Reading a basic surface: a VH/VL pair against a maturase-domain protein

How does an antibody hold a surface crowded with arginine and lysine? That is the problem posed by this site on the group II intron maturase-specific domain-containing protein from Streptomyces. Its positive side chains repel one another and hold water, so a binder must answer their charge. Between them lie small greasy patches of alanine, valine, isoleucine and leucine, which call for close, dry contact instead. The starting design is an antibody Fv, a VH and a VL domain, with many acidic residues in its loops. Every structure and every change in binding described here comes from a computer's scoring of the interface, and none has been measured in a laboratory.

Target sequence: MSKEALKRLSAEVRSWHLHTRADLSFVDLARWVNPRVAGWMQYYGRFRRSGLDPLLTRINAYLVRWIRKKYERLRAKRKAIAKMGEIAKRYPRMFAHWPWTVTLAW

Starting design: VH: EVQLEESGGGLVTPGGSLRLSCAASGYTFSSYDMSWVRQTPEKRLEWVAFINDDEGSTSYPDTVKGRFTISRDDAKNTLYLQMSSLQSEDTAMYYCTREVDDAMDYWGRGTTLTVSS VL: QAVVTQESALTTSPGETVTLTCRSSTGAVTDDNEPNWVQEKPDHLFTGLIGAKNKRLAGVPVRFSGSLIGGKAALTITGAQTEDEAIYFCALDIDNRDVFGGGTKLTVL

Structure prediction before any mutation:
């Protein structure tokens, strides 16, 4: 994927403001995110899926921020990251991109 | 006064394993999240492991994931870092740190790991 | 790959105010980057100074303060003292990764 395409998709992810949607459940976030991200994975991941790693990492960063804002007990970043890793092990397909992020840090 | 003291560093050949320990005193160890941070020979700092105070959930950066395991024994006030499949890039001074709201307020004096053939 | 850049060295005098900066290659630094500041004195004596939202950590003198200035994180020492001679590292959160700067050596003459 080109640098221009990656920049455009990153700006779109930023515009979602996922981290401010503490009114939604995690399942609700996944229902909204998954159709969009699955489409990008099919279109841009056809040749070399590692080209999406910066974008998928950014989406995971917003999900961590959402956890921190929704749950007072998990407001510390590294604590929230550890919690998301547990969820992803138990439900590896809750988000469409999570199977592709097995090689990404969390 | 909070004190953290690392031990267990040494010289290891590539592919080897080593366990670091960190003895904690002067605070309620079980109430705090803990991390390991390393400083490379080039003086760069890198976070390498985190463990929470509750249920022992952990996280790691990609550079060490699958090779390093952080653990804690709250009865002994001790933090551990089990390292395996060590590579030359793992050569560093390793510090245990106490975490408060994503800040590392207290650090130990460090223990040196050298990975060399 | 994100790079966090600090001044390599700064010199000040006792009683002066000095400001250290921390810049990101990815853009302007905001509170979302959760700037952190750490002090290293000889021999490998590290302590945390400033946490996220510019919170001064326990036991840190009030002369240390954190801020955001001109799209950079900043550490200000108001009325520098000779014991403040040290290396100061910043760290920024960029997409859940803590990226440390290379450190600023502060000399107090």
């Amino acid at each position: 994927m080109s640098k221009e395409a990656l920049k455009r998709l990153s700006a779109e992810v930023r515009s979602w403001h996922l981290h401010t949607r503490a009114d939604l459940s995690f399942v609700d976030l996944a229902r909204w995110v998954n159709p969009r991200v699955a489409g990008w994975m099919q279109y841009y991941g056809r040749f070399r899926r590692s080209g999406l790693d910066p974008l998928l990492t950014r989406i995971n960063a917003y999900l961590v921020r959402w956890i921190r804002k929704k749950y007072e007990r998990l407001r510390a970043k590294r604590k929230a990251i550890a919690k998301m890793g547990e969820i992803a092990k138990r439900y590896p397909r809750m988000f469409a991109h999570w199977p592709w992020t097995v090689t990404l840090a969390w | 006064e909070v004190q953290l003291e690392e031990s267990g560093g040494g010289l290891v050949t590539p592919g080897g394993s080593l366990r670091l320990s960190c003895a904690a005193s002067g605070y309620t160890f079980s109430s705090y999240d803990m991390s390991w941070v390393r400083q490379t020979p080039e003086k760069r700092l890198e976070w390498v492991a985190f463990i929470n105070d509750d249920e022992g959930s952990t996280s790691y950066p990609d550079t060490v994931k699958g090779r390093f395991t952080i653990s804690r024994d709250d009865a002994k006030n001790t933090l551990y870092l089990q390292m395996s499949s060590l590579q030359s890039e793992d050569t560093a001074m390793y510090y245990c740190t106490r975490e408060v709201d994503d800040a590392m307020d207290y650090w130990g004096r460090g223990t040196t790991l050298t990975v060399s053939s | 790959q994100a790079v966090v850049t600090q001044e390599s060295a700064l010199t000040t005098s006792p009683g002066e105010t000095v400001t250290l900066t921390c810049r990101s290659s990815t853009g302007a630094v905001t509170d979302d980057n959760e700037p952190n500041w750490v002090q290293e004195k000889p021999d490998h004596l590290f302590t945390g100074l400033i946490g996220a939202k510019n919170k001064r950590l326990a036991g840190v003198p009030v002369r240390f303060s954190g801020s955001l200035i001109g799209g950079k994180a900043a550490l200000t020492i108001t009325g520098a003292q000779t014991e403040d001679e040290a290396i100061y590292f910043c760290a920024l959160d960029i997409d859940n990764r803590d990226v440390f700067g290379g450190g600023t050596k502060l000399t107090v003459l």

Residues are counted straight along each chain as shown. Each round tests its swaps on the parent sequence, meaning the best design so far, which changes only when a round improves on it.

1. What does the charge on VL D93, in CDR-L3, contribute if D93N removes it and keeps nearly the same shape? The swap is predicted to bind more weakly, so the parent sequence stays as it is. In the parent, D93 lies against target K77 and forms a salt bridge with it. The asparagine variant has no dependable modelled pose, so its new contacts can't be read. The likely reason is that a neutral side chain answers a lysine less well than an acid does.

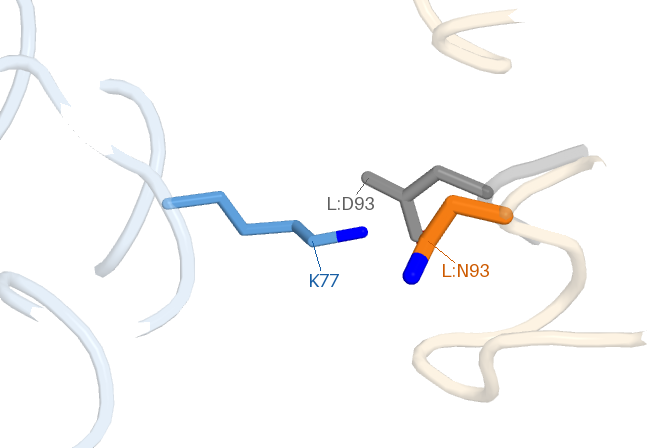
VL D93N, with the old side chain in gray, the new one in orange and target residue K77 in blue; the variant is laid onto the earlier design's pose. Dashes in these pictures mark polar contacts in a single prediction; the description keeps to bonds found in a majority of the models.

2. Could an aromatic ring replace the acid at VH D33, in CDR-H1, through the swap D33Y? Predicted affinity falls sharply, and D33 is kept. The aspartate makes a salt bridge with target K79. With tyrosine the model finds no pose it can trust, so there is no new contact to compare. Losing the charge opposite K79 probably contributes, though that is an inference from the old contact alone.

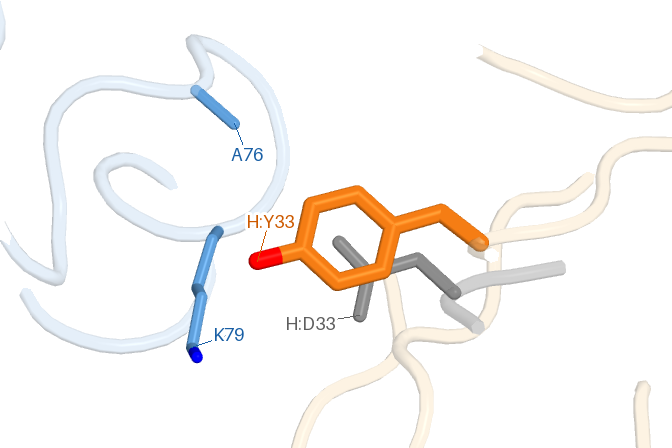
VH D33Y, shown with target residues A76 and K79.

3. What if VH N52, in CDR-H2, gains a negative charge through N52D? Predicted affinity rises, and the swap is carried forward into a new parent sequence. The asparagine only grazes target K79, whereas the aspartate rests against that lysine and forms a salt bridge with it. One contact goes the other way, as VH D102 loses its salt bridge with target R68. The gain plausibly comes from placing an acid beside a lysine that the neutral side chain hardly used.

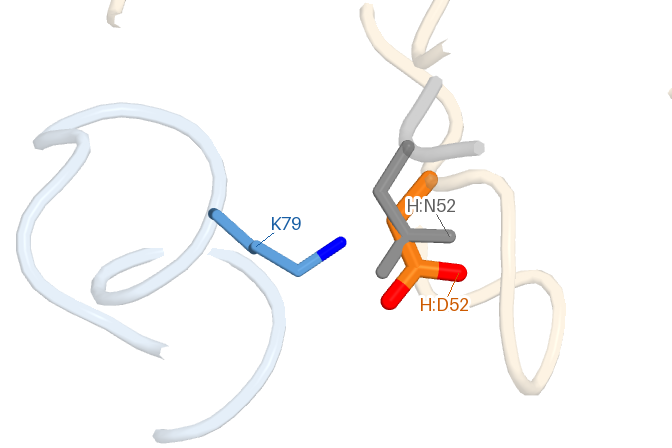
VH N52D, shown with target residue K79.

4. Would a large aromatic side chain serve better at that same CDR-H2 position, as in VH D52F? No, the variant is predicted to bind more weakly, and D52 remains. The phenylalanine lies against target L74 and K79, but the salt bridge with K79 is gone. Three other bridges disappear too: VH D53 to K79, VL D32 to R65 and VL D93 to K77. VH S59 gains a hydrogen bond to the backbone of R78, which evidently doesn't make up the difference. Greasy contact seems a poor exchange for charge here.

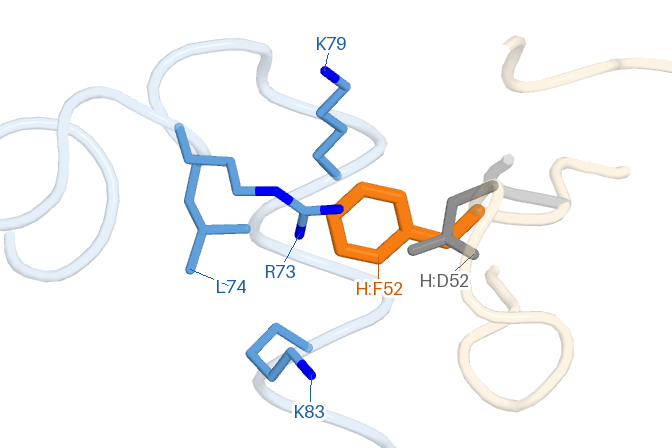
VH D52F, shown with target residues R73, L74, K79 and K83.

5. How much depends on the acid at VL D32, in CDR-L1, if D32S swaps it for a small polar residue? Hardly anything, by this prediction: the variant scores about level with the parent, which is left unchanged. The aspartate's salt bridge with target R65 is lost, and the serine makes no lasting contact with the target. Nearby, VH D62 lets go of A105 while VH K65 gains a hydrogen bond to the backbone of T103. The bridge to R65 may therefore add little in this setting.

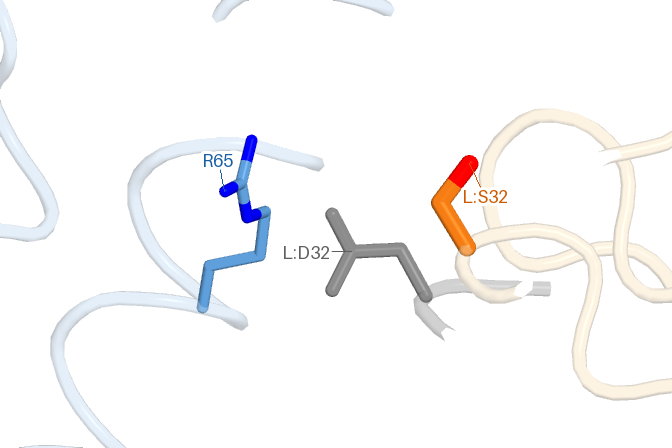
VL D32S, shown with target residue R65.

6. Does VH F50, in CDR-H2, need to be aromatic, or will the smaller, greasy leucine of F50L do? Leucine is predicted to bind much more weakly, so the phenylalanine stays. F50 covers target R78, K79 and A82. No reliable pose emerges for the leucine version, which leaves its contacts unknown. A reasonable inference is that the broad aromatic ring covers the long arginine and lysine side chains in a way that leucine can't.

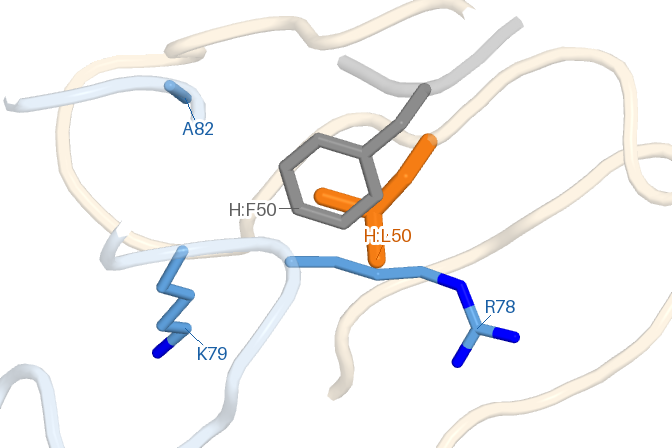
VH F50L, shown with target residues R78, K79 and A82.

7. If the acid at VH D33 is kept but made one carbon longer, as in D33E, is anything gained? Predicted affinity falls, and the shorter acid is retained. The glutamate still forms the salt bridge with target K79, yet VH D52 loses its own bridge to that lysine. VH D62 also gives up its packing on L104 and its hydrogen bond to the backbone of A105. The charge is unchanged, so the extra length is the likely source of the disturbance.

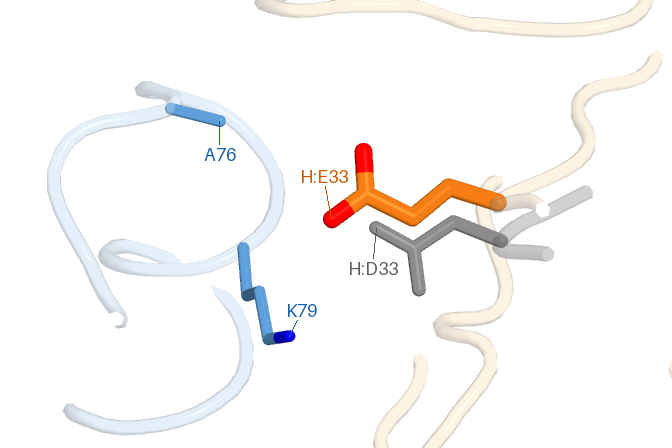
VH D33E, shown with target residues A76 and K79.

8. What happens when VL N96, in CDR-L3, becomes a long, positively charged side chain through N96K? The variant is predicted to bind more weakly and is set aside. The asparagine sits on a greasy patch of the target, A61, V64 and I81, and hydrogen-bonds to the backbone of W106. The lysine leaves all of that and makes only slight contact with T57. New contacts between CDR-H2 and target K83 don't rescue the score. Another positive charge is probably unwelcome on so basic a surface.

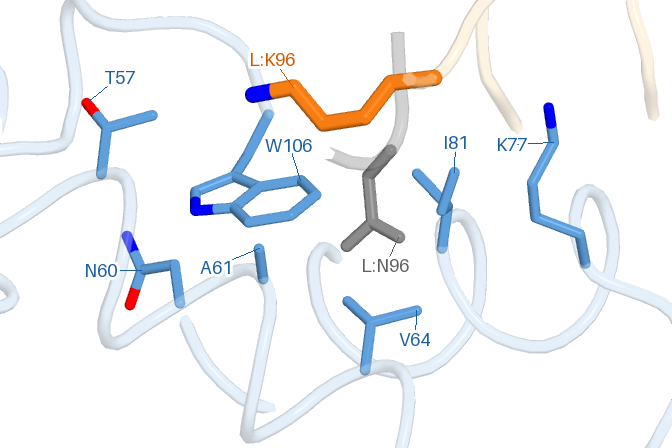
VL N96K, shown with target residues T57, N60, A61, V64, K77, I81 and W106.

9. Is the acid at VH D102, in CDR-H3, essential, or can the small polar side chain of D102S stand in? The two are predicted to bind about equally well, and the parent sequence keeps its aspartate. The swap costs a salt bridge with target R78 and packing on A76 and K77. What survives is the hydrogen bonding: from the side chain to the backbone of K77 and R78, and from the binder's own backbone to R78. That shared polar character may be why serine is tolerated.

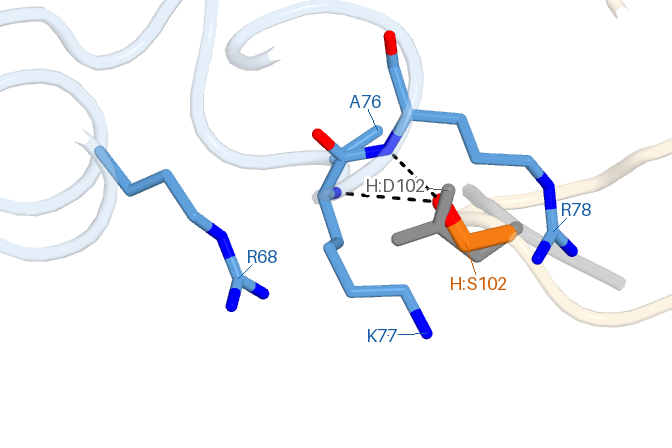
VH D102S, shown with target residues R68, A76, K77 and R78.

10. Does D33Y in CDR-H1 behave the same way now that VH 52 is an aspartate? It doesn't: this time predicted affinity rises, and Y33 joins the parent sequence. The salt bridge from D33 to target K79 is replaced by a tyrosine lying against A76 and K79. VH D54 now bridges K79 and VH D102 bridges R68, while VH D53 loses its bridge and VH F50 and S57 move off A82. Only residue 52 differs from the earlier test, so D52 may supply the charge that lets an aromatic ring work at 33.

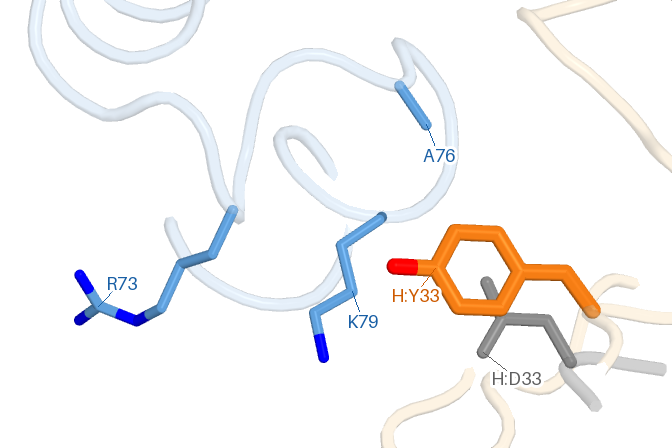
VH D33Y, shown with target residues R73, A76 and K79.

11. Can VH E99, in CDR-H3, trade its charge for a ring through E99Y? The predicted loss is large, and the glutamate stays. E99 both packs against target R78 and forms a salt bridge with it. The tyrosine keeps the packing but not the bridge. Contact alone appears insufficient here, which suggests that the negative charge facing the arginine matters.

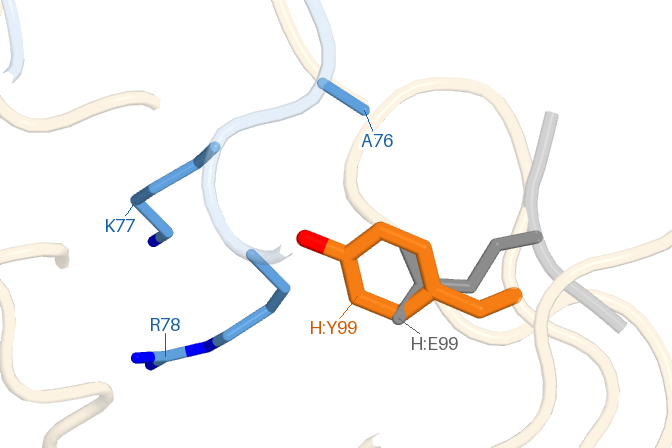
VH E99Y, shown with target residues A76, K77 and R78.

12. What if two loops change at once, with VH Y33Q in CDR-H1 + VL N96L in CDR-L3? The pair is predicted to bind more weakly, so neither swap is adopted. The glutamine only skims target A76 and K79, where the tyrosine had settled against both. The leucine keeps the asparagine's contacts with A61, V64 and I81 and adds L104. The loss of aromatic contact at 33 is a plausible cause, but the swaps were never separated, so the blame can't be assigned.

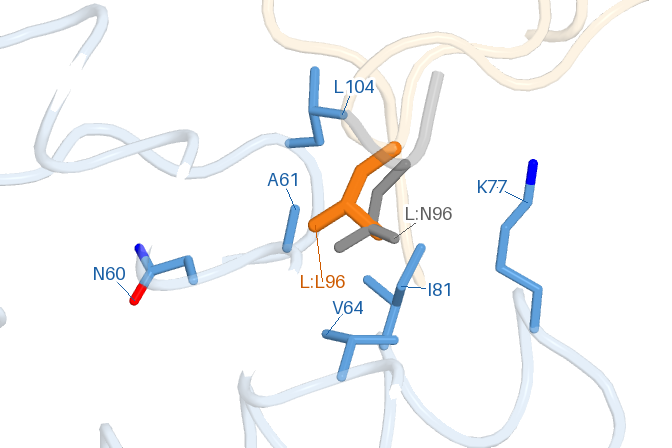
VL N96L from the paired swap, shown with target residues N60, A61, V64, K77, I81 and L104.

13. How does the interface respond when VL D98, in CDR-L3, loses its charge but little of its shape in D98N? Predicted affinity drops steeply, and D98 is kept. The aspartate forms salt bridges with both target K77 and R78. The asparagine has neither and makes only light contact with R78. With size nearly constant, the missing charge is the simplest explanation.

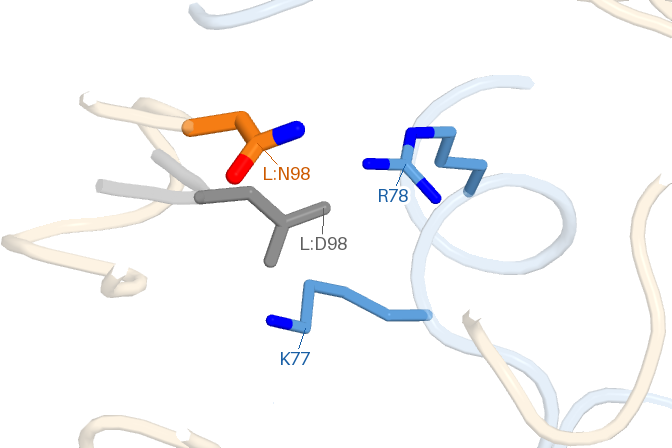
VL D98N, shown with target residues K77 and R78.

14. What does a second double swap in CDR-L3, VL I94Y + N96S, do? It is predicted to bind more tightly, and both changes enter the parent sequence. Residue 94 has no steady contact with the target before or after. At 96, the serine touches only V64, where the asparagine had also reached A61 and I81. Elsewhere, VL E34 gains a salt bridge with K77 and VH S59 packs on I81. These contacts don't show which swap helps, or whether both are needed.

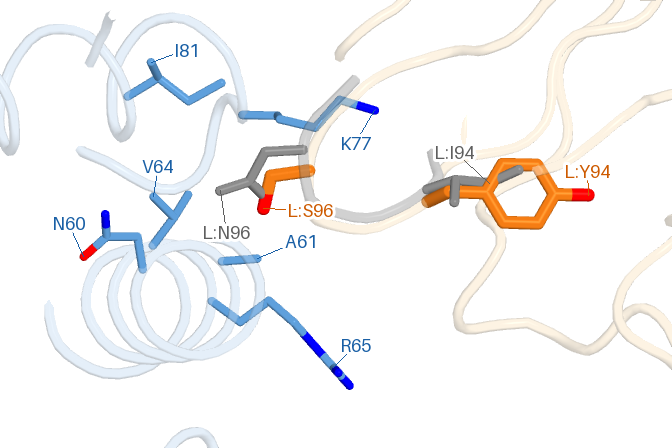
VL N96S and I94Y, shown with target residues N60, A61, V64, R65, K77 and I81.

15. Is F50L in CDR-H2 any more acceptable in this altered parent? Again the variant is predicted to bind far more weakly, and F50 stays. The phenylalanine now lies against target R78 and K79, without A82. The leucine again yields no trustworthy pose. The repeated result fits the earlier inference that the aromatic ring suits these long, charged side chains.

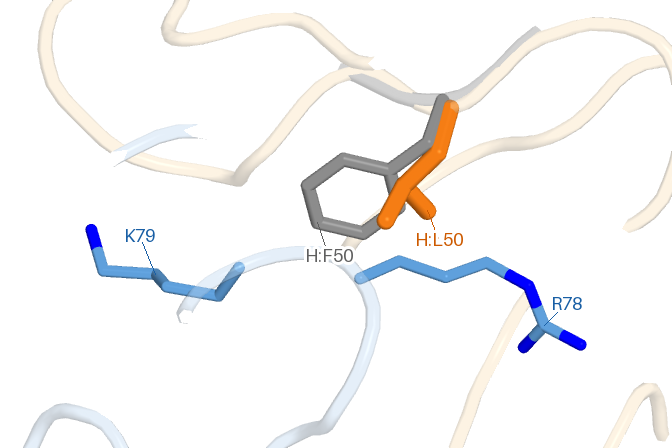
VH F50L, shown with target residues R78 and K79; the variant is laid onto the earlier design's pose.

16. VL D32 in CDR-L1 has already been tried as serine, so what does the greasy, branched side chain of D32I do? It brings a large predicted loss, and the aspartate remains. The salt bridge with target R65 gives way to simple packing on that arginine, and VH D54 loses its bridge to K79. Serine also lost the R65 bridge at little cost, though in an earlier parent. The greasy character of isoleucine beside an arginine may therefore be the greater problem.

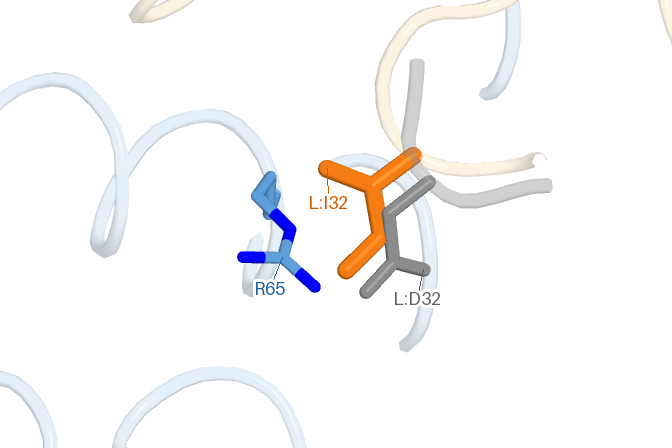
VL D32I, shown with target residue R65.

Which design stands at the end? It is the parent sequence formed by I94Y + N96S, which also carries VH D33Y and N52D. It is predicted to bind far more tightly than the starting design, and its modelled interface is confident.

Final design: VH: EVQLEESGGGLVTPGGSLRLSCAASGYTFSSYYMSWVRQTPEKRLEWVAFIDDDEGSTSYPDTVKGRFTISRDDAKNTLYLQMSSLQSEDTAMYYCTREVDDAMDYWGRGTTLTVSS VL: QAVVTQESALTTSPGETVTLTCRSSTGAVTDDNEPNWVQEKPDHLFTGLIGAKNKRLAGVPVRFSGSLIGGKAALTITGAQTEDEAIYFCALDYDSRDVFGGGTKLTVL

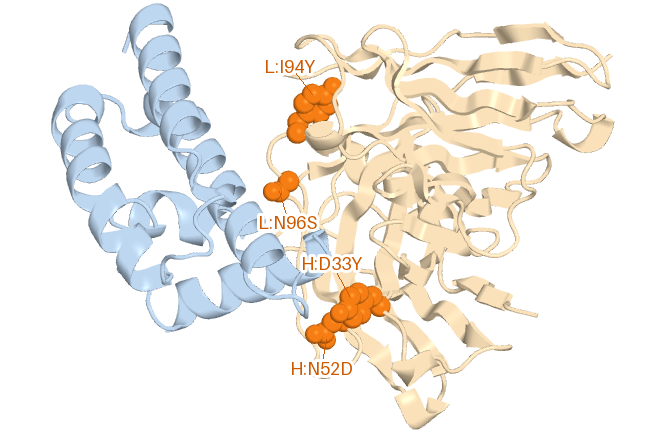
The whole final complex, with the target in pale blue, the binder in pale orange and the side chains that differ from the start as orange spheres.

What, then, does this target want from a binder? The predictions favor acids placed against its lysines and arginines. VH D52 facing K79, VH E99 facing R78, VL D93 facing K77 and VL D98 facing K77 and R78 all score worse when their charge is removed. Not every acid is so sensitive, since serine is tolerated at VH 102 and, in one parent, at VL 32. Isoleucine at VL 32 is best avoided.

Aromatic side chains have their place too. VH F50 is favored over leucine in both parents tested. Tyrosine at VH 33 is favored only alongside D52, while glutamate there scores worse even with D52 present. At VL 96, lysine is disfavored. Serine belongs to a winning pair and leucine to a losing one, so neither is judged alone. Other contacts, such as VL D95 with R58 and VL E34 with R68 and K77, look suitable in the model but were never tested by a swap.